The starting design is an 89-residue minibinder that lays its β-strands across helices of a bacterial hydrogenase maturation protease. All structures and changes in binding described here are computed, not measured.

Target: MTGLEEELIGRLKGKRFGVVGIGNVIKGDDGAGCLVVERLGNGFPMPVVDCAEVPENYGGWVERRELEAVVYVDAVDFGGEPGEVRIIPLEKMMESATSTHNLSLHYMIRFLKEEWAGDALMVGIQPVSMEIGAEACEEVAAGAERLAGILRKAAG

Starting design: MEPVRIRSDDAIVRSDNAVVAAPVIVLAARDVEDGRIRVMVHFTDPADAAGQRPTTLTIETEEGTLTVTGIDRVRIIDDLVLVASRTIN

Co-folded model of the target and the binder:
């Protein structure tokens, strides 16, 4: 079991958790979070939503479902290998030279935790390209499938 | 219900008509489940956040102005002001 798999299972197994996929499917690898949601499919036993590029509109979605944890999935440039999957600590989201998208999610999680006591996790998939018109690259698609597999194990 | 979404790192924020900081990072969005407008203002200096108890926020950006009224929740966490409201202009 990888370090990532071990940590995700440890934080999620036995809990009612939700998955929020973040991204834009028309911008190549920026669709990584959406791809994870797609790979989980309709049979996944926990709540799942594709929030597109607007996770800040979905705090209530988390609160109203009595979740004990929520997993946000997005493309994140953490300097890893293409398609590498990593849990991103909240403090590192503030420390990296990030766009307003990363700052938006960080602040939304802090807003969420004012009303909700659960565990919020940010899981990043390392992108290669976010050019408009491109599909996600093979490495990112493989990372998304691997993450979906881990989430299925955690739900099972 | 129509989405409201602002993301700006160069906003001017007015609390009850007084400028409280410029420029600031602002996120404002209407929640899809409860319809509330949530606004997050990140100040560079925590002193500018301290003591904020707005009943109205006006957010000025290059793209326009959003006025949030009916504020029924305010939280201050260091350099962050978090506001919730059902009403915008």
């Amino acid at each position: 079991m990888t370090g990532l798999e071990e940590e995700l299972i440890g934080r999620l197994k036995g809990k009612r958790f939700g998955v929020v996929g973040i991204g834009n499917v028309i911008k190549g690898d920026d669709g990584a979070g959406c791809l994870v949601v797609e790979r989980l499919g309709n049979g996944f036993p926990m709540p799942v939503v594709d929030c597109a590029e607007v996770p800040e509109n979905y705090g209530g979605w988390v609160e109203r479902r009595e979740l004990e944890a929520v997993v946000y999935v997005d493309a994140v440039d953490f300097g890893g290998e293409p398609g590498e999957v990593r849990i991103i600590p909240l403090e590192k989201m503030m420390e990296s030279a990030t766009s307003t998208h990363n700052l938006s999610l960080h602040y939304m999680i802090r807003f969420l935790k004012e009303e909700w006591a659960g565990d919020a996790l940010m899981v990043g998939i390392q992108p290669v390209s976010m050019e408009i018109g491109a599909e996600a690259c093979e490495e990112v698609a493989a990372g998304a499938e691997r993450l979906a597999g881990i989430l299925r194990k955690a739900a099972g | 219900m129509e989405p409201v979404r602002i993301r700006s790192d160069d906003a001017i924020v007015r609390s009850d008509n007084a400028v409280v900081a410029a420029p600031v990072i602002v996120l404002a969005a209407r929640d899809v489940e409860d319809g509330r407008i949530r606004v997050m203002v990140h100040f560079t200096d925590p002193a500018d956040a301290a003591g904020q108890r707005p009943t109205t926020l006006t957010i000025e950006t290059e793209e326009g102005t959003l006025t949030v009224t009916g504020i029924d929740r305010v939280r201050i966490i260091d350099d962050l002001v978090l506001v919730a409201s059902r009403t915008i202009n």

On one side, binder residues 30 to 33 follow the target helix around Asn57 to Trp61, while binder Arg5 and Arg7 form salt bridges with target Glu56. On the other, binder Met40, His42, Leu80 and Leu82 cover target Tyr107 and Phe111. Each variant is made from the parent sequence, the best design up to that point.

## Variant 1

Leu27Gly + Asp34Thr is computed to be unfavorable, and no reliable pose emerges. In the parent sequence, Leu27 rests on target Ser104, and Asp34 sits near the like charge of target Glu63. Glycine removes packing and tends to destabilize strands, a plausible cause, although the edits are not separated.

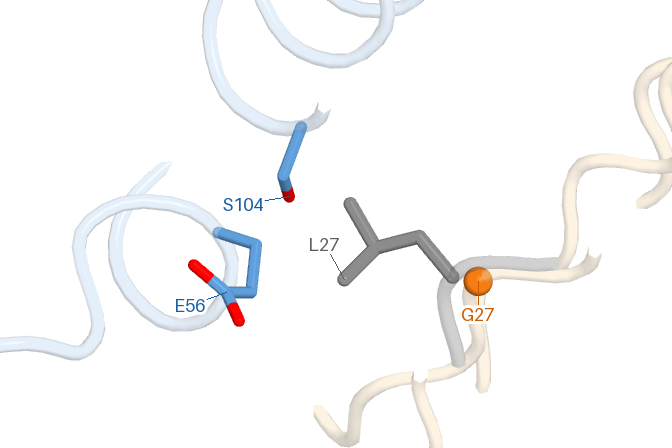
Leu27Gly beside target Glu56 and Ser104, with the old side chain gray, the new residue orange and target residues blue. Only one of the repeated predictions is pictured each time, with dashes for its possible hydrogen bonds; the text follows the consensus of the predictions, so the two can differ.

## Variant 2

With Ala29Arg + Asp31Arg + Leu82Met, the modelled interface deteriorates. Beforehand, binder Ala29 lies against target Glu56, binder Asp31 hydrogen-bonds to the target backbone at Gly59 and Gly60, and binder Leu82 touches target Phe111. The variant cannot be placed confidently, perhaps because two long arginines crowd a closely fitting strand.

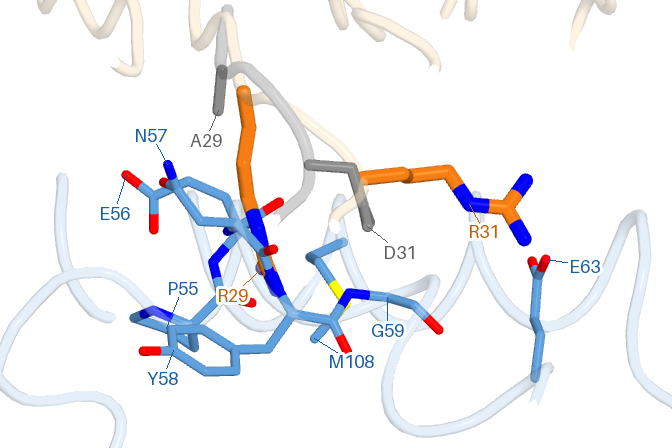
Ala29Arg + Asp31Arg laid onto the parent sequence's pose, near target Glu56, Asn57 and Gly59.

## Variant 3

Arg7Asn + Asp34Val + Arg38Gln is computed to be neutral and is not kept. Binder position 7 trades polar bonds to target Glu53, Glu56 and Ser104 for contact with target Thr100. Binder Val34 replaces a likely repulsion with packing against target Gly60 and Arg64, and binder Gln38 still meets target Phe111. Gains and losses may cancel.

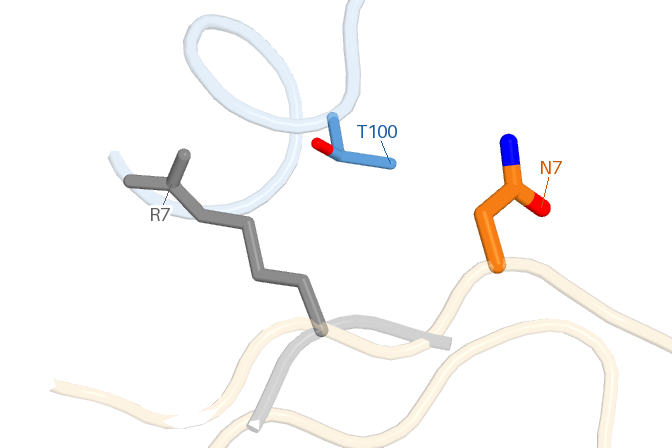
Arg7Asn near target Thr100, with the old binder laid onto the new pose.

## Variant 4

Arg7His + Asp9Glu + Leu80Phe + Leu82Asp leaves the modelled interface about as good as before, so the parent sequence stays. Binder His7 settles against target Thr100 and Leu103, the latter also grazed by binder Glu9. Binder Phe80 adds target Phe111 to its contacts with Tyr107 and Arg110, which may offset placing binder Asp82's charge against that same ring.

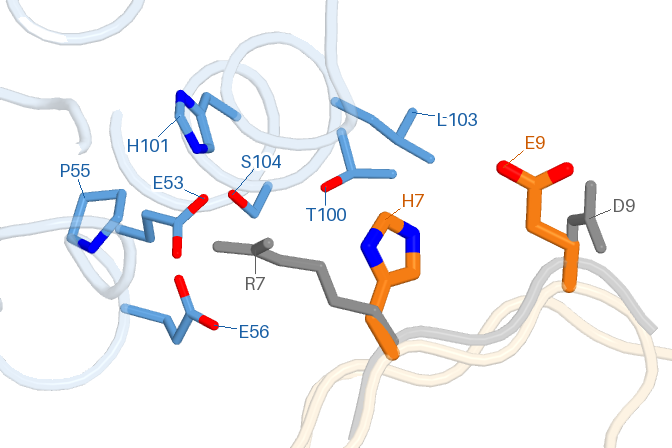
Arg7His + Asp9Glu with target Glu53, Glu56, Thr100, Leu103 and Ser104.

## Variant 5

Asp31Asn is computed to be unfavorable, leaving the binder's placement uncertain. Asparagine nearly matches aspartate in size but lacks its charge. The backbone at target Gly59 and Gly60, near the start of a helix, probably prefers a carboxylate as its hydrogen-bond acceptor.

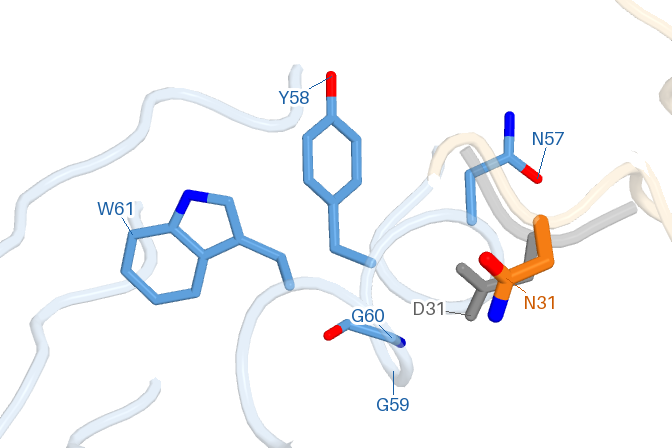
Asp31Asn against target Asn57 to Trp61.

## Variant 6

The modelled interface deteriorates with Leu27Ile + Asp31Ser + Val39Ile, again without a dependable pose. The isoleucines are conservative replacements at binder positions that meet target Ser104 and brush target Phe111. Since losing binder Asp31 alone is enough to harm predicted binding, the short, neutral serine is the likeliest cause.

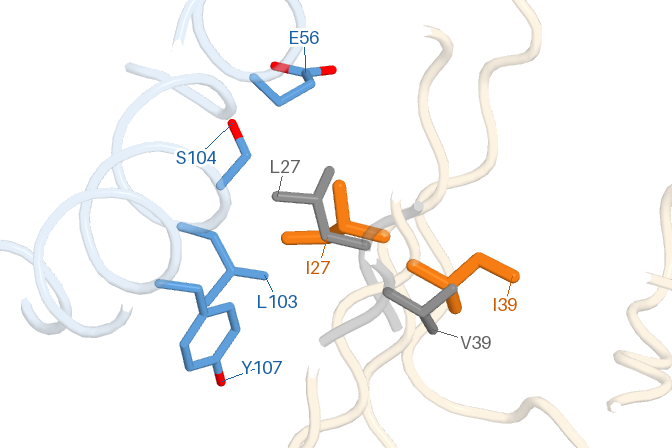
Leu27Ile + Val39Ile with target Glu56, Leu103, Ser104 and Tyr107.

## Variant 7

Ala21Pro + Met40Tyr is computed to be favorable and becomes the parent sequence. Where binder Met40 reaches only target Tyr107, the tyrosine also covers target Met108 and Phe111. Binder Arg75 and Ile77 join in at Phe111, while binder Arg38 leaves it and binder Arg30 loses its backbone bond to target Asn57. A broad ring plausibly suits this hydrophobic patch. Binder Pro21 makes no lasting contact, though it could contribute indirectly.

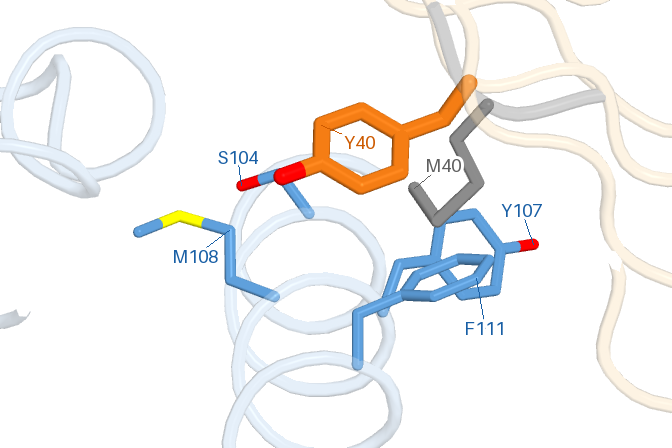
Met40Tyr with target Ser104, Tyr107, Met108 and Phe111.

## Variant 8

Under Glu33Ile + His42Lys, the modelled interface deteriorates sharply. Binder Ile33 retains packing against target Gly60, Trp61 and Arg64 but loses the salt bridge to target Arg65. Binder Lys42 still touches target Tyr107 but no longer hydrogen-bonds to it. Either polar loss could be responsible, suggesting that packing alone is insufficient here.

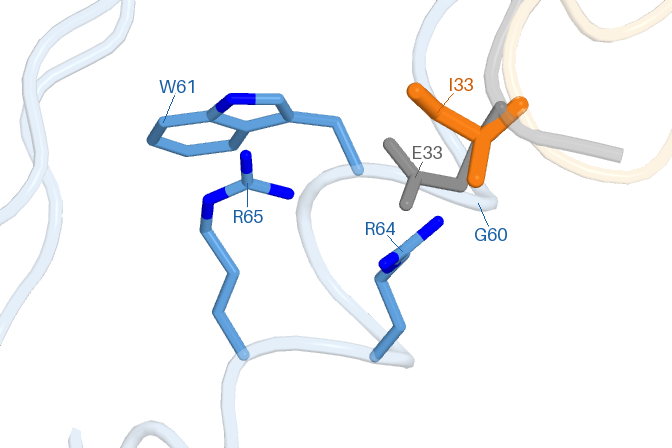
Glu33Ile among target Gly60, Trp61, Arg64 and Arg65.

## Variant 9

Asp31Glu + Arg75Ile is computed to be strongly unfavorable, with no trustworthy pose. Glutamate keeps the charge but may be too long for the backbone site at target Gly59 and Gly60. Isoleucine cannot reproduce binder Arg75's salt bridge to target Glu114 or its hydrogen bond to the target Phe111 backbone. Either edit, or both, may matter.

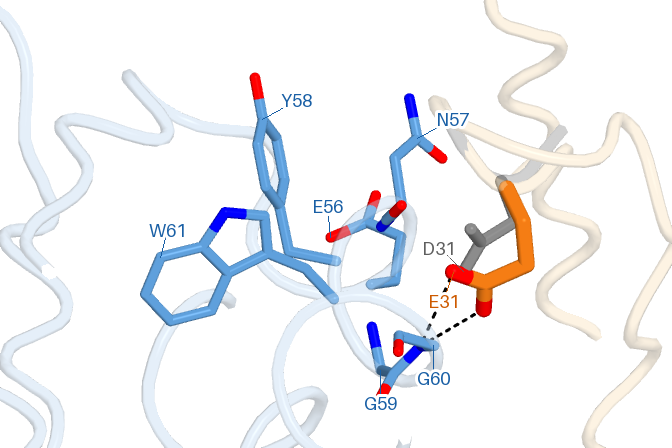
Asp31Glu beside target Glu56 to Trp61.

## Variant 10

Arg30His is computed to make little difference and is not carried forward. Binder Arg30 only grazes target Asn57, whereas the histidine bonds to it through its own backbone. That bond needs no particular side chain, which may explain the tolerance.

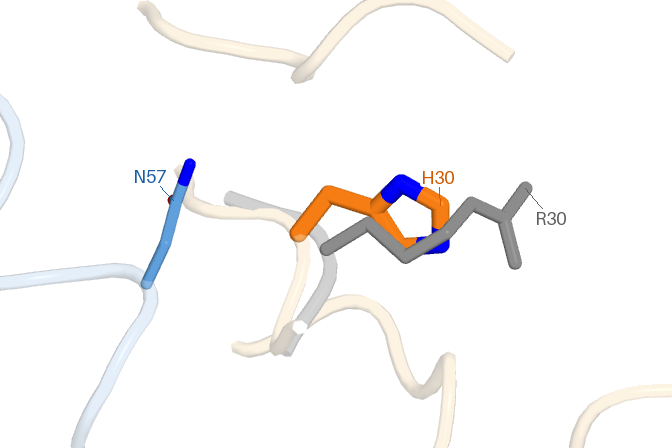
Arg30His next to target Asn57.

## Variant 11

With Arg7His + Val20Thr + His42Glu + Ile71Val, the modelled interface improves, and all four edits enter the parent sequence. Binder Glu42 preserves both packing and hydrogen bonding with target Tyr107, and a carboxylate is a good partner for a tyrosine hydroxyl. Binder His7 gives up arginine's bonds to target Glu53 and Glu56, while binder Pro3 moves against target Val54 and Glu56. Binder positions 20 and 71 have no steady target partner. These contacts do not clearly explain the gain.

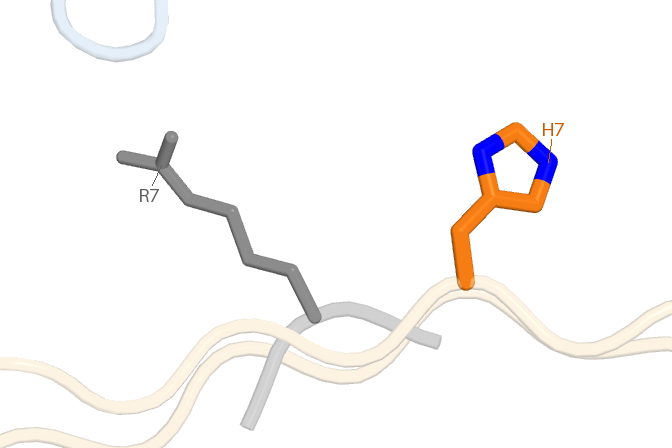
Arg7His, with the old binder laid onto the new pose and no target residue near enough to draw.

## Variant 12

Glu33Leu + Glu42Ala + Asp78Glu + Leu82Ser is computed to be highly unfavorable, and no convincing pose is found. The edits remove the binder groups that pair with target Arg65, hydrogen-bond to target Tyr107 and lie against target Phe111. Binder Asp78 only skims target Arg110, so the other three edits seem likelier causes.

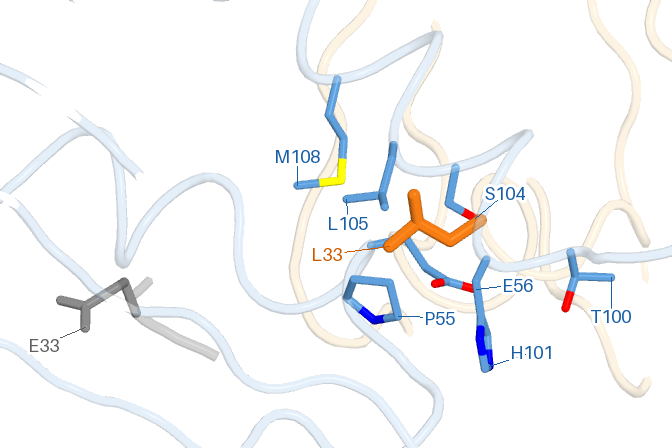
Glu33Leu laid onto the parent sequence's pose, with target residues including Glu56, His101, Ser104 and Met108.

## Variant 13

Leu80Ala makes the modelled interface deteriorate greatly. Binder Leu80 nestles among target Tyr107, Arg110 and Phe111, and alanine holds on to none of them. This single edit points to a need for hydrophobic bulk, consistent with phenylalanine being tolerated in variant 4.

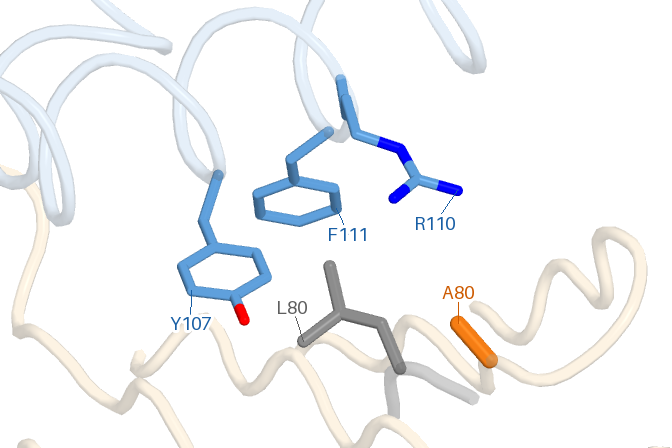
Leu80Ala facing target Tyr107, Arg110 and Phe111.

## Variant 14

Leu27Val + Val41Ile + Leu66Tyr is computed to be favorable and is adopted. Binder Val27 keeps leucine's contacts with target Glu56 and Tyr107 but releases target Ser104. Binder positions 41 and 66 make no steady target contact before or after. With no contact gained, the cause is unclear, though strand-favoring valine may support the sheet in a way glycine cannot.

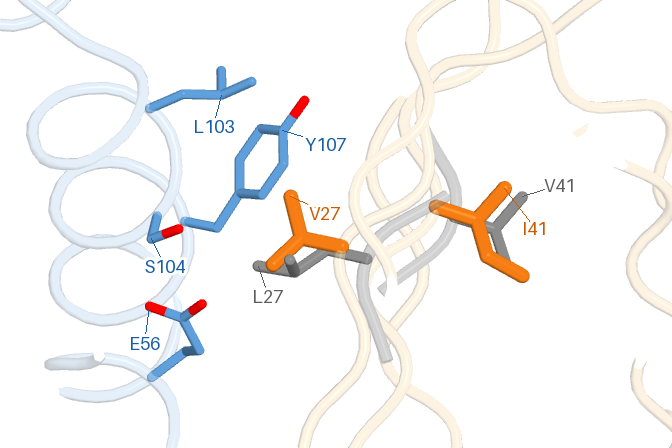
Leu27Val + Val41Ile with target Glu56, Leu103, Ser104 and Tyr107.

## Variant 15

The modelled interface improves with Ser85Ala, which is kept. Neither residue engages the target, although binder Arg38 now touches target Gly59. The effect is presumably indirect, perhaps through the strand that also carries binder Leu80 and Leu82.

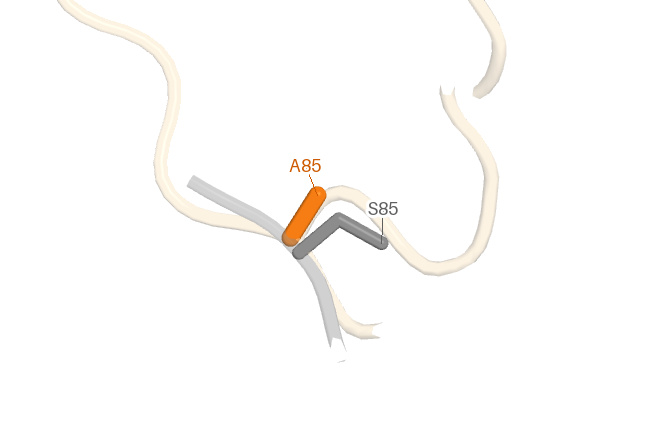
Ser85Ala, with no target residue close enough to show.

## The resulting design

Variant 15 is the best overall, with a confidently modelled interface and predicted binding far better than at the start. It carries Arg7His + Val20Thr + Ala21Pro + Leu27Val + Met40Tyr + Val41Ile + His42Glu + Leu66Tyr + Ile71Val + Ser85Ala.

Final sequence: MEPVRIHSDDAIVRSDNAVTPAPVIVVAARDVEDGRIRVYIEFTDPADAAGQRPTTLTIETEEGTYTVTGVDRVRIIDDLVLVAARTIN

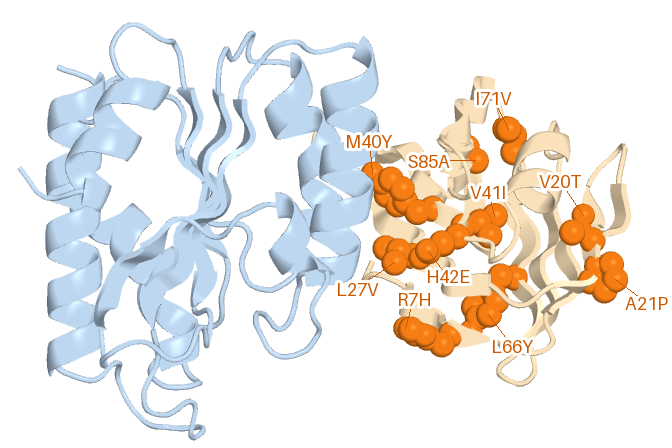
The final complex, with the target pale blue, the binder pale orange and side chains that differ from the start as orange spheres.

## What this target wants

The predictions favor covering target Tyr107, Met108 and Phe111 with an aromatic residue at binder position 40 and a bulky hydrophobic one at 80. Around that patch, they favor a hydrogen-bonding partner for target Tyr107 at binder position 42, and probably binder Arg75 opposite target Glu114.

At the other helix, they favor aspartate at binder position 31 for the target backbone at Gly60, and probably glutamate at 33 for target Arg65. A compact hydrophobic residue suits binder position 27, while positions 7 and 30 appear tolerant.

The clearest things to avoid are replacing binder Asp31 and shrinking binder Leu80. Evidence from combined edits also argues against glycine at binder position 27, arginine at 29, and losing the polar bonds at 33 and 42.